# Tuning a Minibinder Against a DUF2271 Domain-Containing Protein

The target is a DUF2271 domain-containing protein from Rhodocyclales, and the binder is a 63-residue minibinder.

Target sequence: MKTRLLTSALSLLGLGLSLPAQAVEAQLDITLPVIQGAKVRRPYVAVWLEKAASHDFAGNIAVWYDMKKPNNVGATKWLPDLRSWWKASGSQASFPIDGVSGATRPAGEHVINLGASEAVKKLAAGEYEVVVEVAREHGSRELLRLPLQWPPRSAAKAEATGTSELGLVRLTSKP

Starting binder sequence: QPRTPEERDAAFDEALDEWKAVNGGGSPRERLALIDRLERRAGPLLAEYFRVQRAEIERELAQ

The two are predicted to dock like this:
């Protein structure tokens, strides 16, 4: 019975305090589908964090809207169409939001590095959701939620697929 | 009596639904009257949104 020779069980507590050597990685892949129709505009997108149990707002990751309008107030005109985001955070924000605001994107696949987000860098340990909401001027709205354990204890993947304004959305994370 | 979060959110959704259902229809004066009513219902969640819309319509009327 050599299992009882592990006198190093007490020294594991000391060694177990070693910090992770690798940077935490987290990435969100968002597919914006091609929408057919006359005069279809690019959608507005919001990506934010919520606590999983309470749905309390936990930080902004990205908001893509028409930042290039001649006056910035006119650029924000349609942001309340991102209804869940507007209720959670957007109605109280000053625009542009540093590190968060960006231009609209074309149809296709887009990547957000969550590890570079200031909200994620300061995120307390816990269970969260990454929330993705899309709205289109004179169009539809869709919202998807993806679970996130922070910090990730092992490699993880979550996926959701929309039915109208979102295609495949994938969240990957690893220690 | 202050609204609950649920009542506030419902008022926001109802006001925005009604505004979008008009879809720019009606005269500028009719749209301003609608904004007046919807601002009272929606409260602060749409205050800036309607301020911008009102300013645009008022500029249209001044031409």
């Amino acid at each position: 019975m050599k299992t009882r020779l592990l006198t190093s069980a007490l020294s594991l507590l000391g060694l177990g305090l070693s910090l992770p050597a690798q940077a935490v990685e987290a990435q969100l892949d968002i597919t914006l589908p091609v929408i057919q129709g006359a005069k279809v505009r690019r959608p507005y997108v919001a990506v934010w964090l919520e606590k999983a149990a309470s749905h309390d707002f936990a930080g902004n990751i990205a908001v893509w809207y028409d930042m290039k309008k001649p006056n910035n107030v006119g650029a924000t005109k349609w942001l309340p169409d991102l209804r869940s985001w507007w209720k959670a955070s957007g109605s109280q924000a000053s625009f542009p939001i540093d590190g968060v605001s960006g231009a609209t994107r074309p149809a296709g696949e887009h990547v957000i590095n969550l590890g570079a987000s200031e909200a994620v860098k300061k995120l307390a340990a816990g269970e969260y959701e990454v929330v993705v909401e899309v709205a289109r001027e004179h169009g539809s709205r869709e919202l998807l939620r993806l679970p996130l354990q922070w910090p990730p204890r092992s490699a993880a993947k979550a996926e959701a697929t929309g039915t109208s304004e979102l295609g495949l959305v994938r969240l990957t994370s690893k220690p | 009596q202050p609204r609950t979060p649920e009542e506030r959110d419902a008022a926001f959704d109802e006001a925005l639904d009604e505004w979008k259902a008009v879809n720019g229809g009606g005269s500028p004066r009719e749209r301003l009257a609608l904004i007046d009513r919807l601002e009272r219902r929606a409260g602060p969640l749409l205050a800036e949104y309607f301020r911008v819309q009102r300013a645009e319509i008022e500029r249209e009327l001044a031409q």

Both the structures and the binding outcomes below are computed from modelled complexes of target and binder; none of them has been measured.

## Step 1: D9->W / F12->D / E56->D

In the binder's first helix, D9 rests against the target's K87, and F12 lies across P80, R83, W86 and K87. In its third helix, E56 forms a salt bridge with the target's K77. The three mutations together score far below the parent sequence, which stays in place. The model finds no reliable placement for the variant, so there are no new contacts to read. One plausible factor is that D12 gives up the broad aromatic surface F12 offers to P80 and W86.

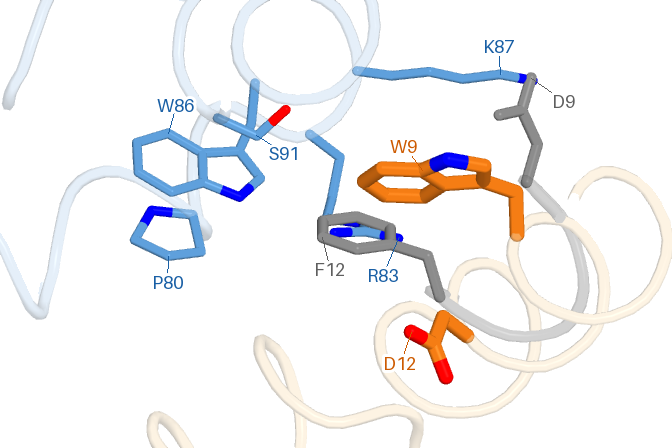
Close-up of F12->D and D9->W, with the old side chains in gray, the new ones in orange and the target's P80, R83, W86, K87 and S91 in blue. These views use one predicted model apiece and draw its polar contacts as dashes; the description keeps to bonds found in a majority of the models.

## Step 2: K20->V / L45->K / R51->Q

K20, in helix 1, pairs with the target's D81. L45, in a loop, makes a backbone H-bond to W86, and R51, in helix 3, has no steady target contact. The predicted effect is strongly negative, and the parent sequence is kept. Again the variant has no dependable pose. Valine cannot pair with D81, and K45 brings a positive charge into a region that already holds the target's K87; either could contribute.

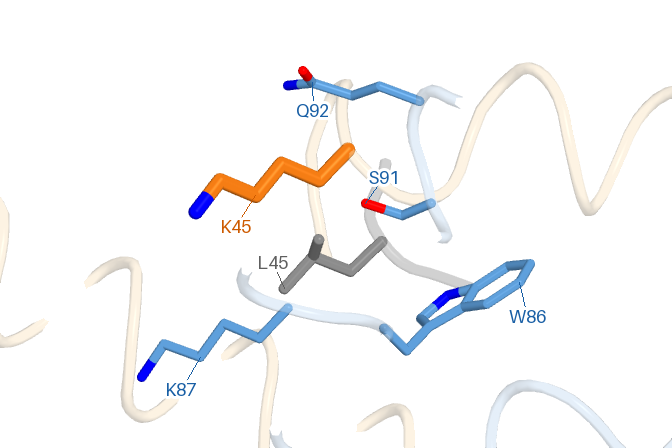
Close-up of L45->K near the target's W86, K87, S91 and Q92.

## Step 3: D9->W / L16->D

D9 touches the target's K87, and L16, further along helix 1, touches R83. This pair is predicted to be highly damaging, so the parent sequence is unchanged. The binder is not placed with confidence. An acid at position 16 could in principle attract R83, so charge alone doesn't account for the result; the loss of leucine's greasy surface may matter more.

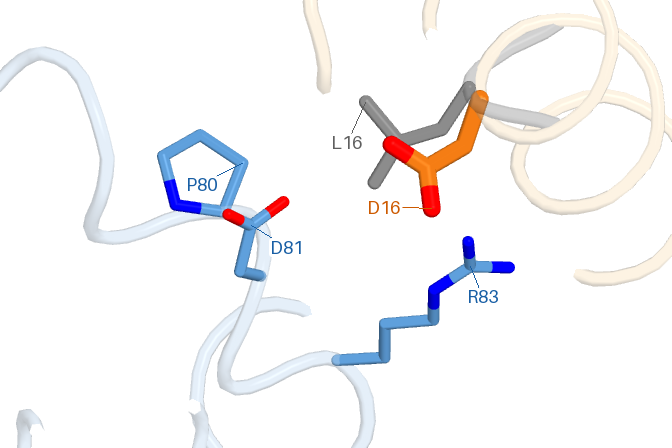
L16->D laid onto the parent's pose, with the target's P80, D81 and R83.

## Step 4: L16->K / L46->F

L16 sits against the target's R83, while L46, in the loop before helix 3, sits against P80. With both mutations the modelled interface deteriorates severely, and the parent sequence carries on. No trustworthy pose emerges. K16 probably repels R83, since both are positive. What F46 contributes can't be separated.

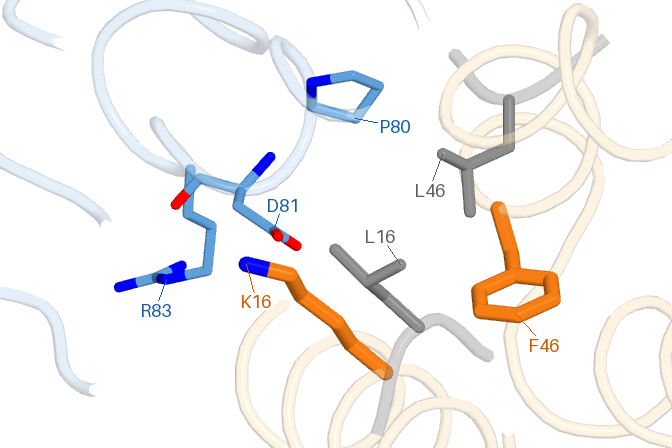
Close-up of L16->K and L46->F beside the target's P80, D81 and R83.

## Step 5: F12->L / D13->N

F12 covers the target's P80, R83, W86 and K87, and its neighbour D13 forms salt bridges with R83 and K87. The double mutant scores far below the parent sequence, which remains the reference. Its placement is unreliable. Leucine is still greasy but not aromatic, and asparagine has no charge to offer the two basic residues, so both changes plausibly weaken the site.

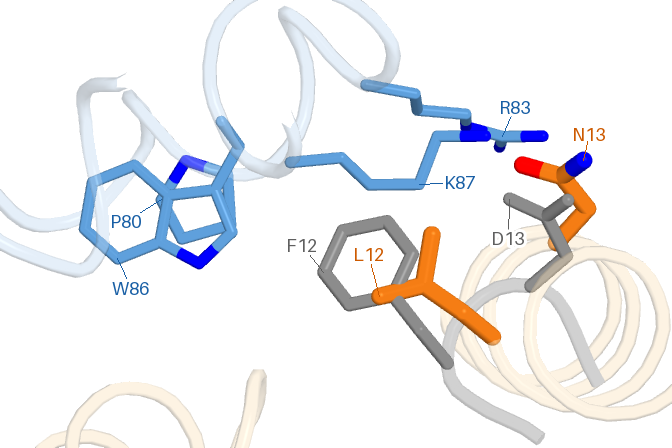
Close-up of F12->L and D13->N with the target's P80, R83, W86 and K87.

## Step 6: F12->V / L45->Y / E56->Q

Here the mutations reach F12 on its P80, R83, W86 and K87 patch, L45 with its backbone H-bond to the target's W86, and E56 with its salt bridge to K77. The combination is predicted to be very damaging, and the parent sequence stands. There is no settled pose to inspect. Valine is much smaller than phenylalanine, and Q56 lacks the charge that pairs with K77.

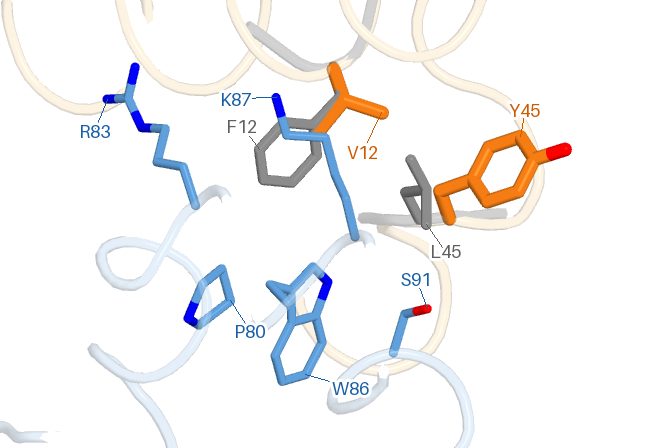
Close-up of F12->V and L45->Y around the target's P80, R83, W86, K87 and S91.

## Step 7: F12->V / D17->P

F12 keeps its role on the target's P80, R83, W86 and K87, and D17, also in helix 1, forms a salt bridge with R83. The predicted effect is strongly negative; the parent sequence is retained. The model cannot place this variant securely. Proline removes the acid facing R83 and also tends to disrupt helices, which is a likely cost in the middle of helix 1.

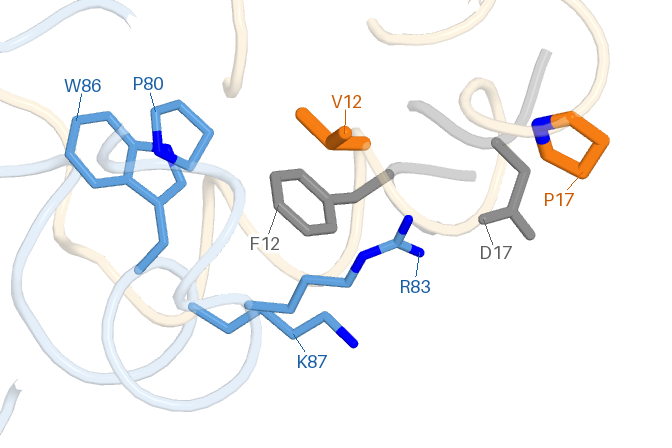
F12->V and D17->P laid onto the parent's pose, with the target's P80, R83, W86 and K87.

## Step 8: F12->E / E56->R

F12 contacts the target's P80, R83, W86 and K87, and E56 pairs with K77. This pair scores far below the parent sequence, so nothing is carried forward. The pose is again uncertain. R56 would place a positive charge where an acid had matched the target's lysine, a probable source of repulsion.

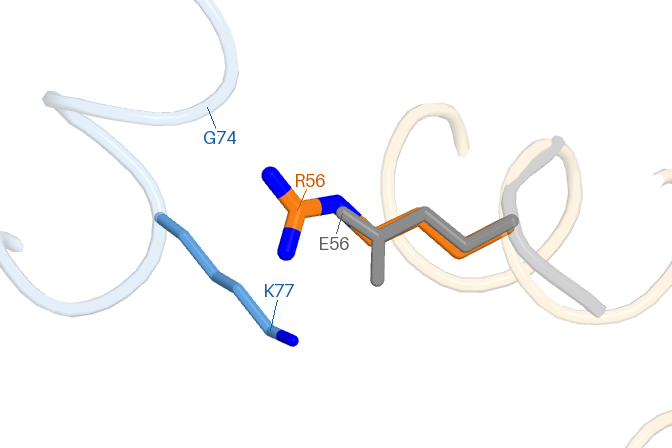
E56->R laid onto the parent's pose, near the target's G74 and K77.

## Step 9: D9->Y / F12->R / L45->E

D9 touches the target's K87, F12 spans P80, R83, W86 and K87, and L45 holds W86 through a backbone H-bond. Taken together, the mutations make the modelled interface much worse, and the parent sequence persists. No firm pose is available. R12 likely suffers from being positive beside R83 and K87.

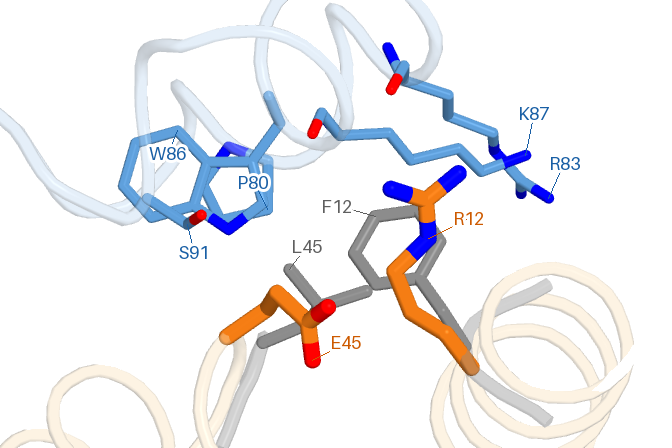
F12->R and L45->E laid onto the parent's pose, with the target's P80, R83, W86, K87 and S91.

## Step 10: G25->S / P44->A / E48->R

G25 and P44 are loop residues and E48 is in helix 3; none has a steady contact with the target. The triple mutant scores above the parent sequence and replaces it, so S25, A44 and R48 are carried forward. R48 now reaches Q92, with side-chain H-bonds to that residue's backbone and to S94. A44 only grazes S91 and Q92, and S25 touches nothing. D13 gains a backbone H-bond to R83, while L46 loses P80 and E56 loses its salt bridge with K77. Arginine's long, polar side chain plausibly helps, but the three mutations are not separated.

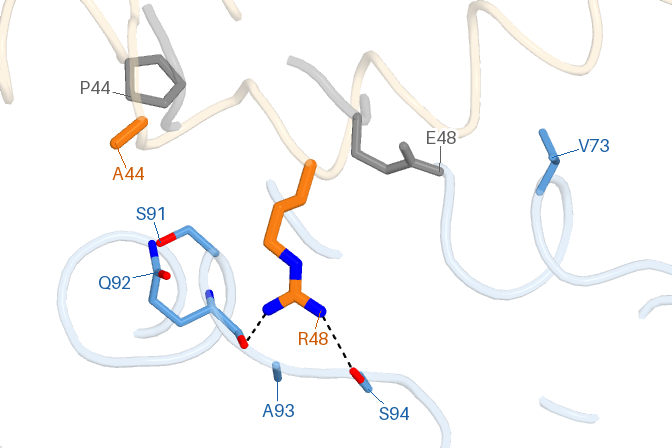
Close-up of E48->R and P44->A near the target's V73, S91, Q92, A93 and S94.

## Step 11: E14->R / P28->A

E14, in helix 1, and P28, in helix 2, make no steady contact with the target. The pair is predicted to be highly damaging, and the parent sequence from the previous step stays. Neither R14 nor A28 touches the target either, so the contacts don't explain the drop.

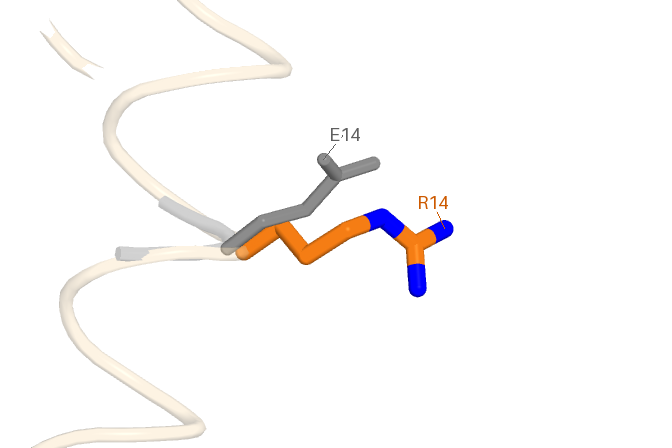
Close-up of E14->R, where no target residue is near enough to be drawn.

## Step 12: L45->E / R48->A

L45 makes its backbone H-bond to the target's W86 and touches K87; R48 holds Q92 and S94. The change is predicted to be tolerated, with a score about level with the parent sequence, which is kept. E45 retains the backbone H-bond and touches K87 and S91, while A48 reaches nothing. D9 now forms a salt bridge with K87, and N23 gains contact with K77. These gains may offset the loss of R48's contacts.

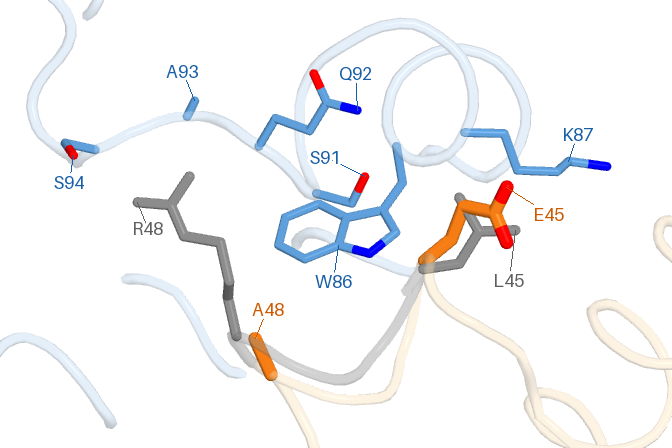
Close-up of L45->E and R48->A with the target's W86, K87, S91, Q92, A93 and S94.

## Step 13: D13->E / S25->G / R48->E

D13 bridges the target's R83 and K87, S25 has no steady contact, and R48 H-bonds around Q92 and S94. The result falls far below the parent sequence, which remains. E13 keeps both salt bridges, but E48 merely brushes T76 and the whole pose shifts. K20 loses its packing against D81 and L45 its contact with K87, while Y49 gains W78. Losing R48's H-bonds may contribute, though the previous step shows that this loss can be tolerated in other company.

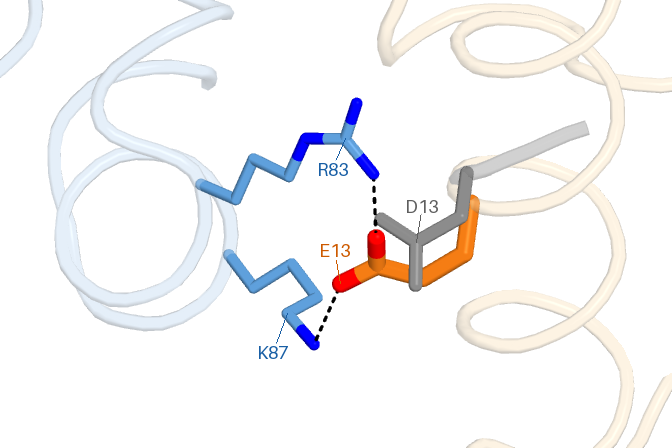
Close-up of D13->E beside the target's R83 and K87.

## Step 14: K20->T / A44->T / L45->S

K20 pairs with the target's D81 but also sits near the like-charged R83. A44 grazes S91 and Q92, and L45 contacts W86 and K87. The score is about the same as the parent sequence's, and the parent is kept. T20 replaces the salt bridge with an H-bond to D81, S45 keeps only the backbone H-bond to W86, and T44 has no steady contact. D13 loses K87 as D9 gains a salt bridge with it. A polar side chain at position 20 seems able to satisfy D81 without a charge.

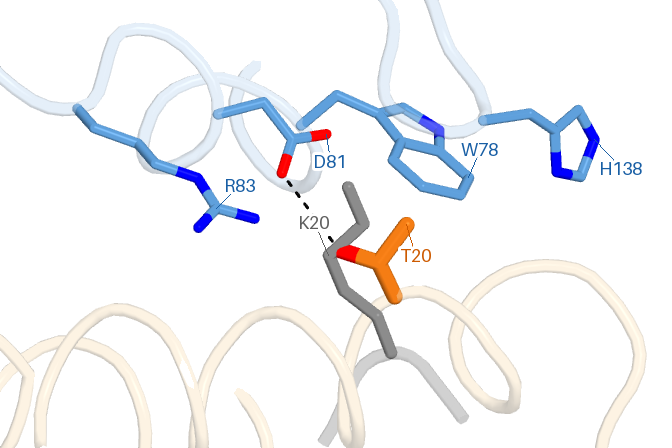
Close-up of K20->T near the target's W78, D81, R83 and H138.

## Step 15: A47->R / V52->L

Both residues are in helix 3: A47 has no steady target contact, and V52 rests on the target's V73. The pair is predicted to be advantageous, and R47 and L52 join the parent sequence. Yet R47 touches nothing, and L52 only skims V73. The visible gains are at the unchanged N23, which H-bonds with K77 through both backbone and side chain and touches W78. How the mutations produce this is not clear from the contacts.

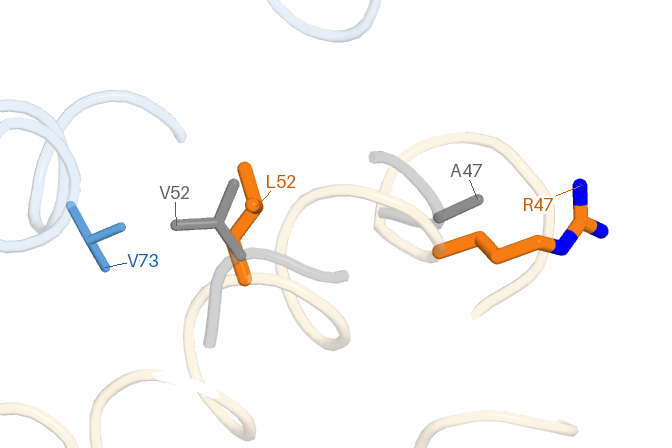
Close-up of V52->L and A47->R near the target's V73.

## Step 16: D9->E / L46->Y / L52->V

D9 touches the target's K87, L46 touches P80, and L52 lightly meets V73. The predicted effect is strongly negative, so the parent sequence is unchanged. The variant has no reliable pose. E9 keeps the negative charge, so charge is an unlikely culprit there; Y46 is bulkier and more polar than leucine, which may suit P80's surroundings less well.

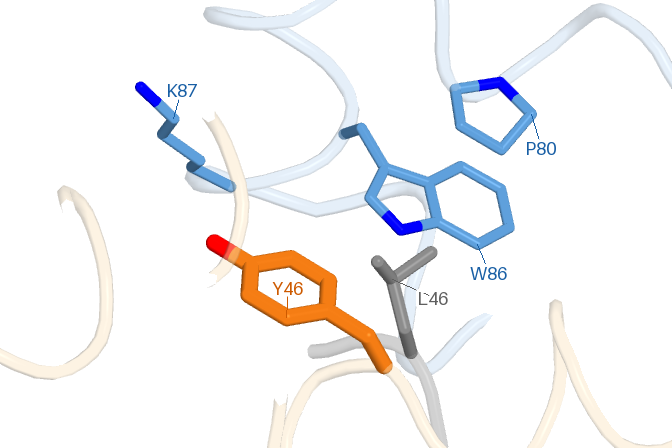
Close-up of L46->Y with the target's P80, W86 and K87.

## Step 17: D13->Y / E56->Q

D13 forms salt bridges with the target's R83 and K87 and a backbone H-bond to R83. E56 now H-bonds to N71 and touches V73. The double mutant scores below the parent sequence, which holds. Y13 still touches R83 but cannot form the salt bridges, and Q56 keeps only V73. F12 loses P80 and K87, and D17 loses its salt bridge with R83. D9's new salt bridge with K87 and Q53's H-bond to V73's backbone apparently don't compensate for the lost charge pairing.

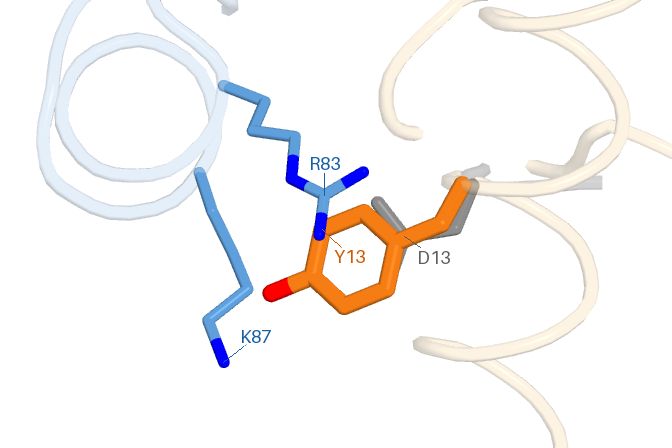
Close-up of D13->Y beside the target's R83 and K87.

## Step 18: F12->Y / K20->P / R48->M

F12 lies on the target's P80, R83, W86 and K87, K20 pairs with D81, and R48 H-bonds to the backbone of S91 and A93 while touching Q92. Together these mutations are predicted to be severely damaging, and the parent sequence stays. No dependable pose results. Y12 remains aromatic, so the likelier problems are P20, which can disrupt the helix and cannot pair with D81, and M48, which cannot make arginine's H-bonds.

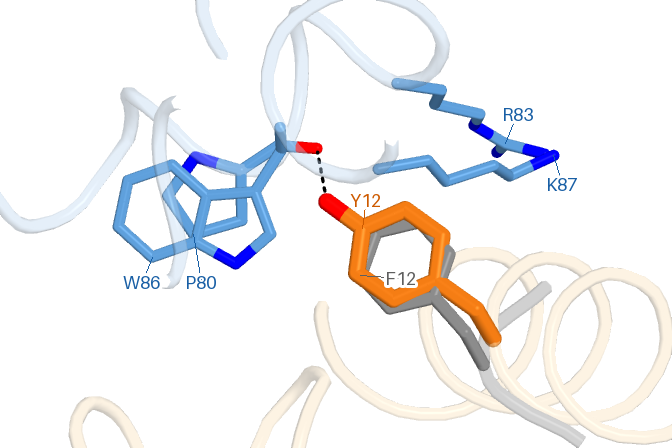
Close-up of F12->Y with the target's P80, R83, W86 and K87.

## The best design

The best design is the parent sequence from step 15, carrying G25->S, P44->A, E48->R, A47->R and V52->L. It is predicted to score far above the start.

Final binder sequence: QPRTPEERDAAFDEALDEWKAVNGSGSPRERLALIDRLERRAGALLRRYFRLQRAEIERELAQ

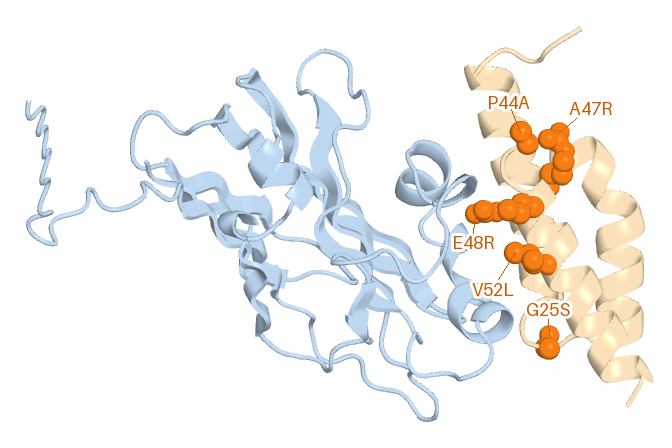
The whole final complex, with the target in pale blue, the binder in pale orange and the side chains that differ from the start as orange spheres.

## What this target wants from a binder

The predictions favor a first helix that matches the target's basic, partly greasy surface. F12 is best left as phenylalanine: every replacement tried falls far below its parent, though always alongside other mutations. Acids at D9, D13 and D17 suit K87 and R83, and L16 favors a greasy side chain over a charged one. Position 20 needs a partner for D81: lysine serves, and threonine is tolerated in combination.

In the loops, N23 offers polar contacts to K77. Position 45 holds W86 through its backbone, so its side chain is more negotiable: glutamate and serine can be tolerated, while the lysine and tyrosine variants fail in company. L46 is best kept as leucine beside P80.

In helix 3, arginine at 48 can reach the polar stretch from S91 to S94. It appears helpful rather than essential, since alanine is tolerated in one combination. E56 favors staying acidic and full length, and Y49 supplies contact with K77, P80 and W86. The benefit of R47 and L52 is predicted only as a pair.

The main things to avoid are positive charges facing R83, K87 or K77, proline within helix 1, and the assumption that residues without target contacts are free to change, as step 11 warns.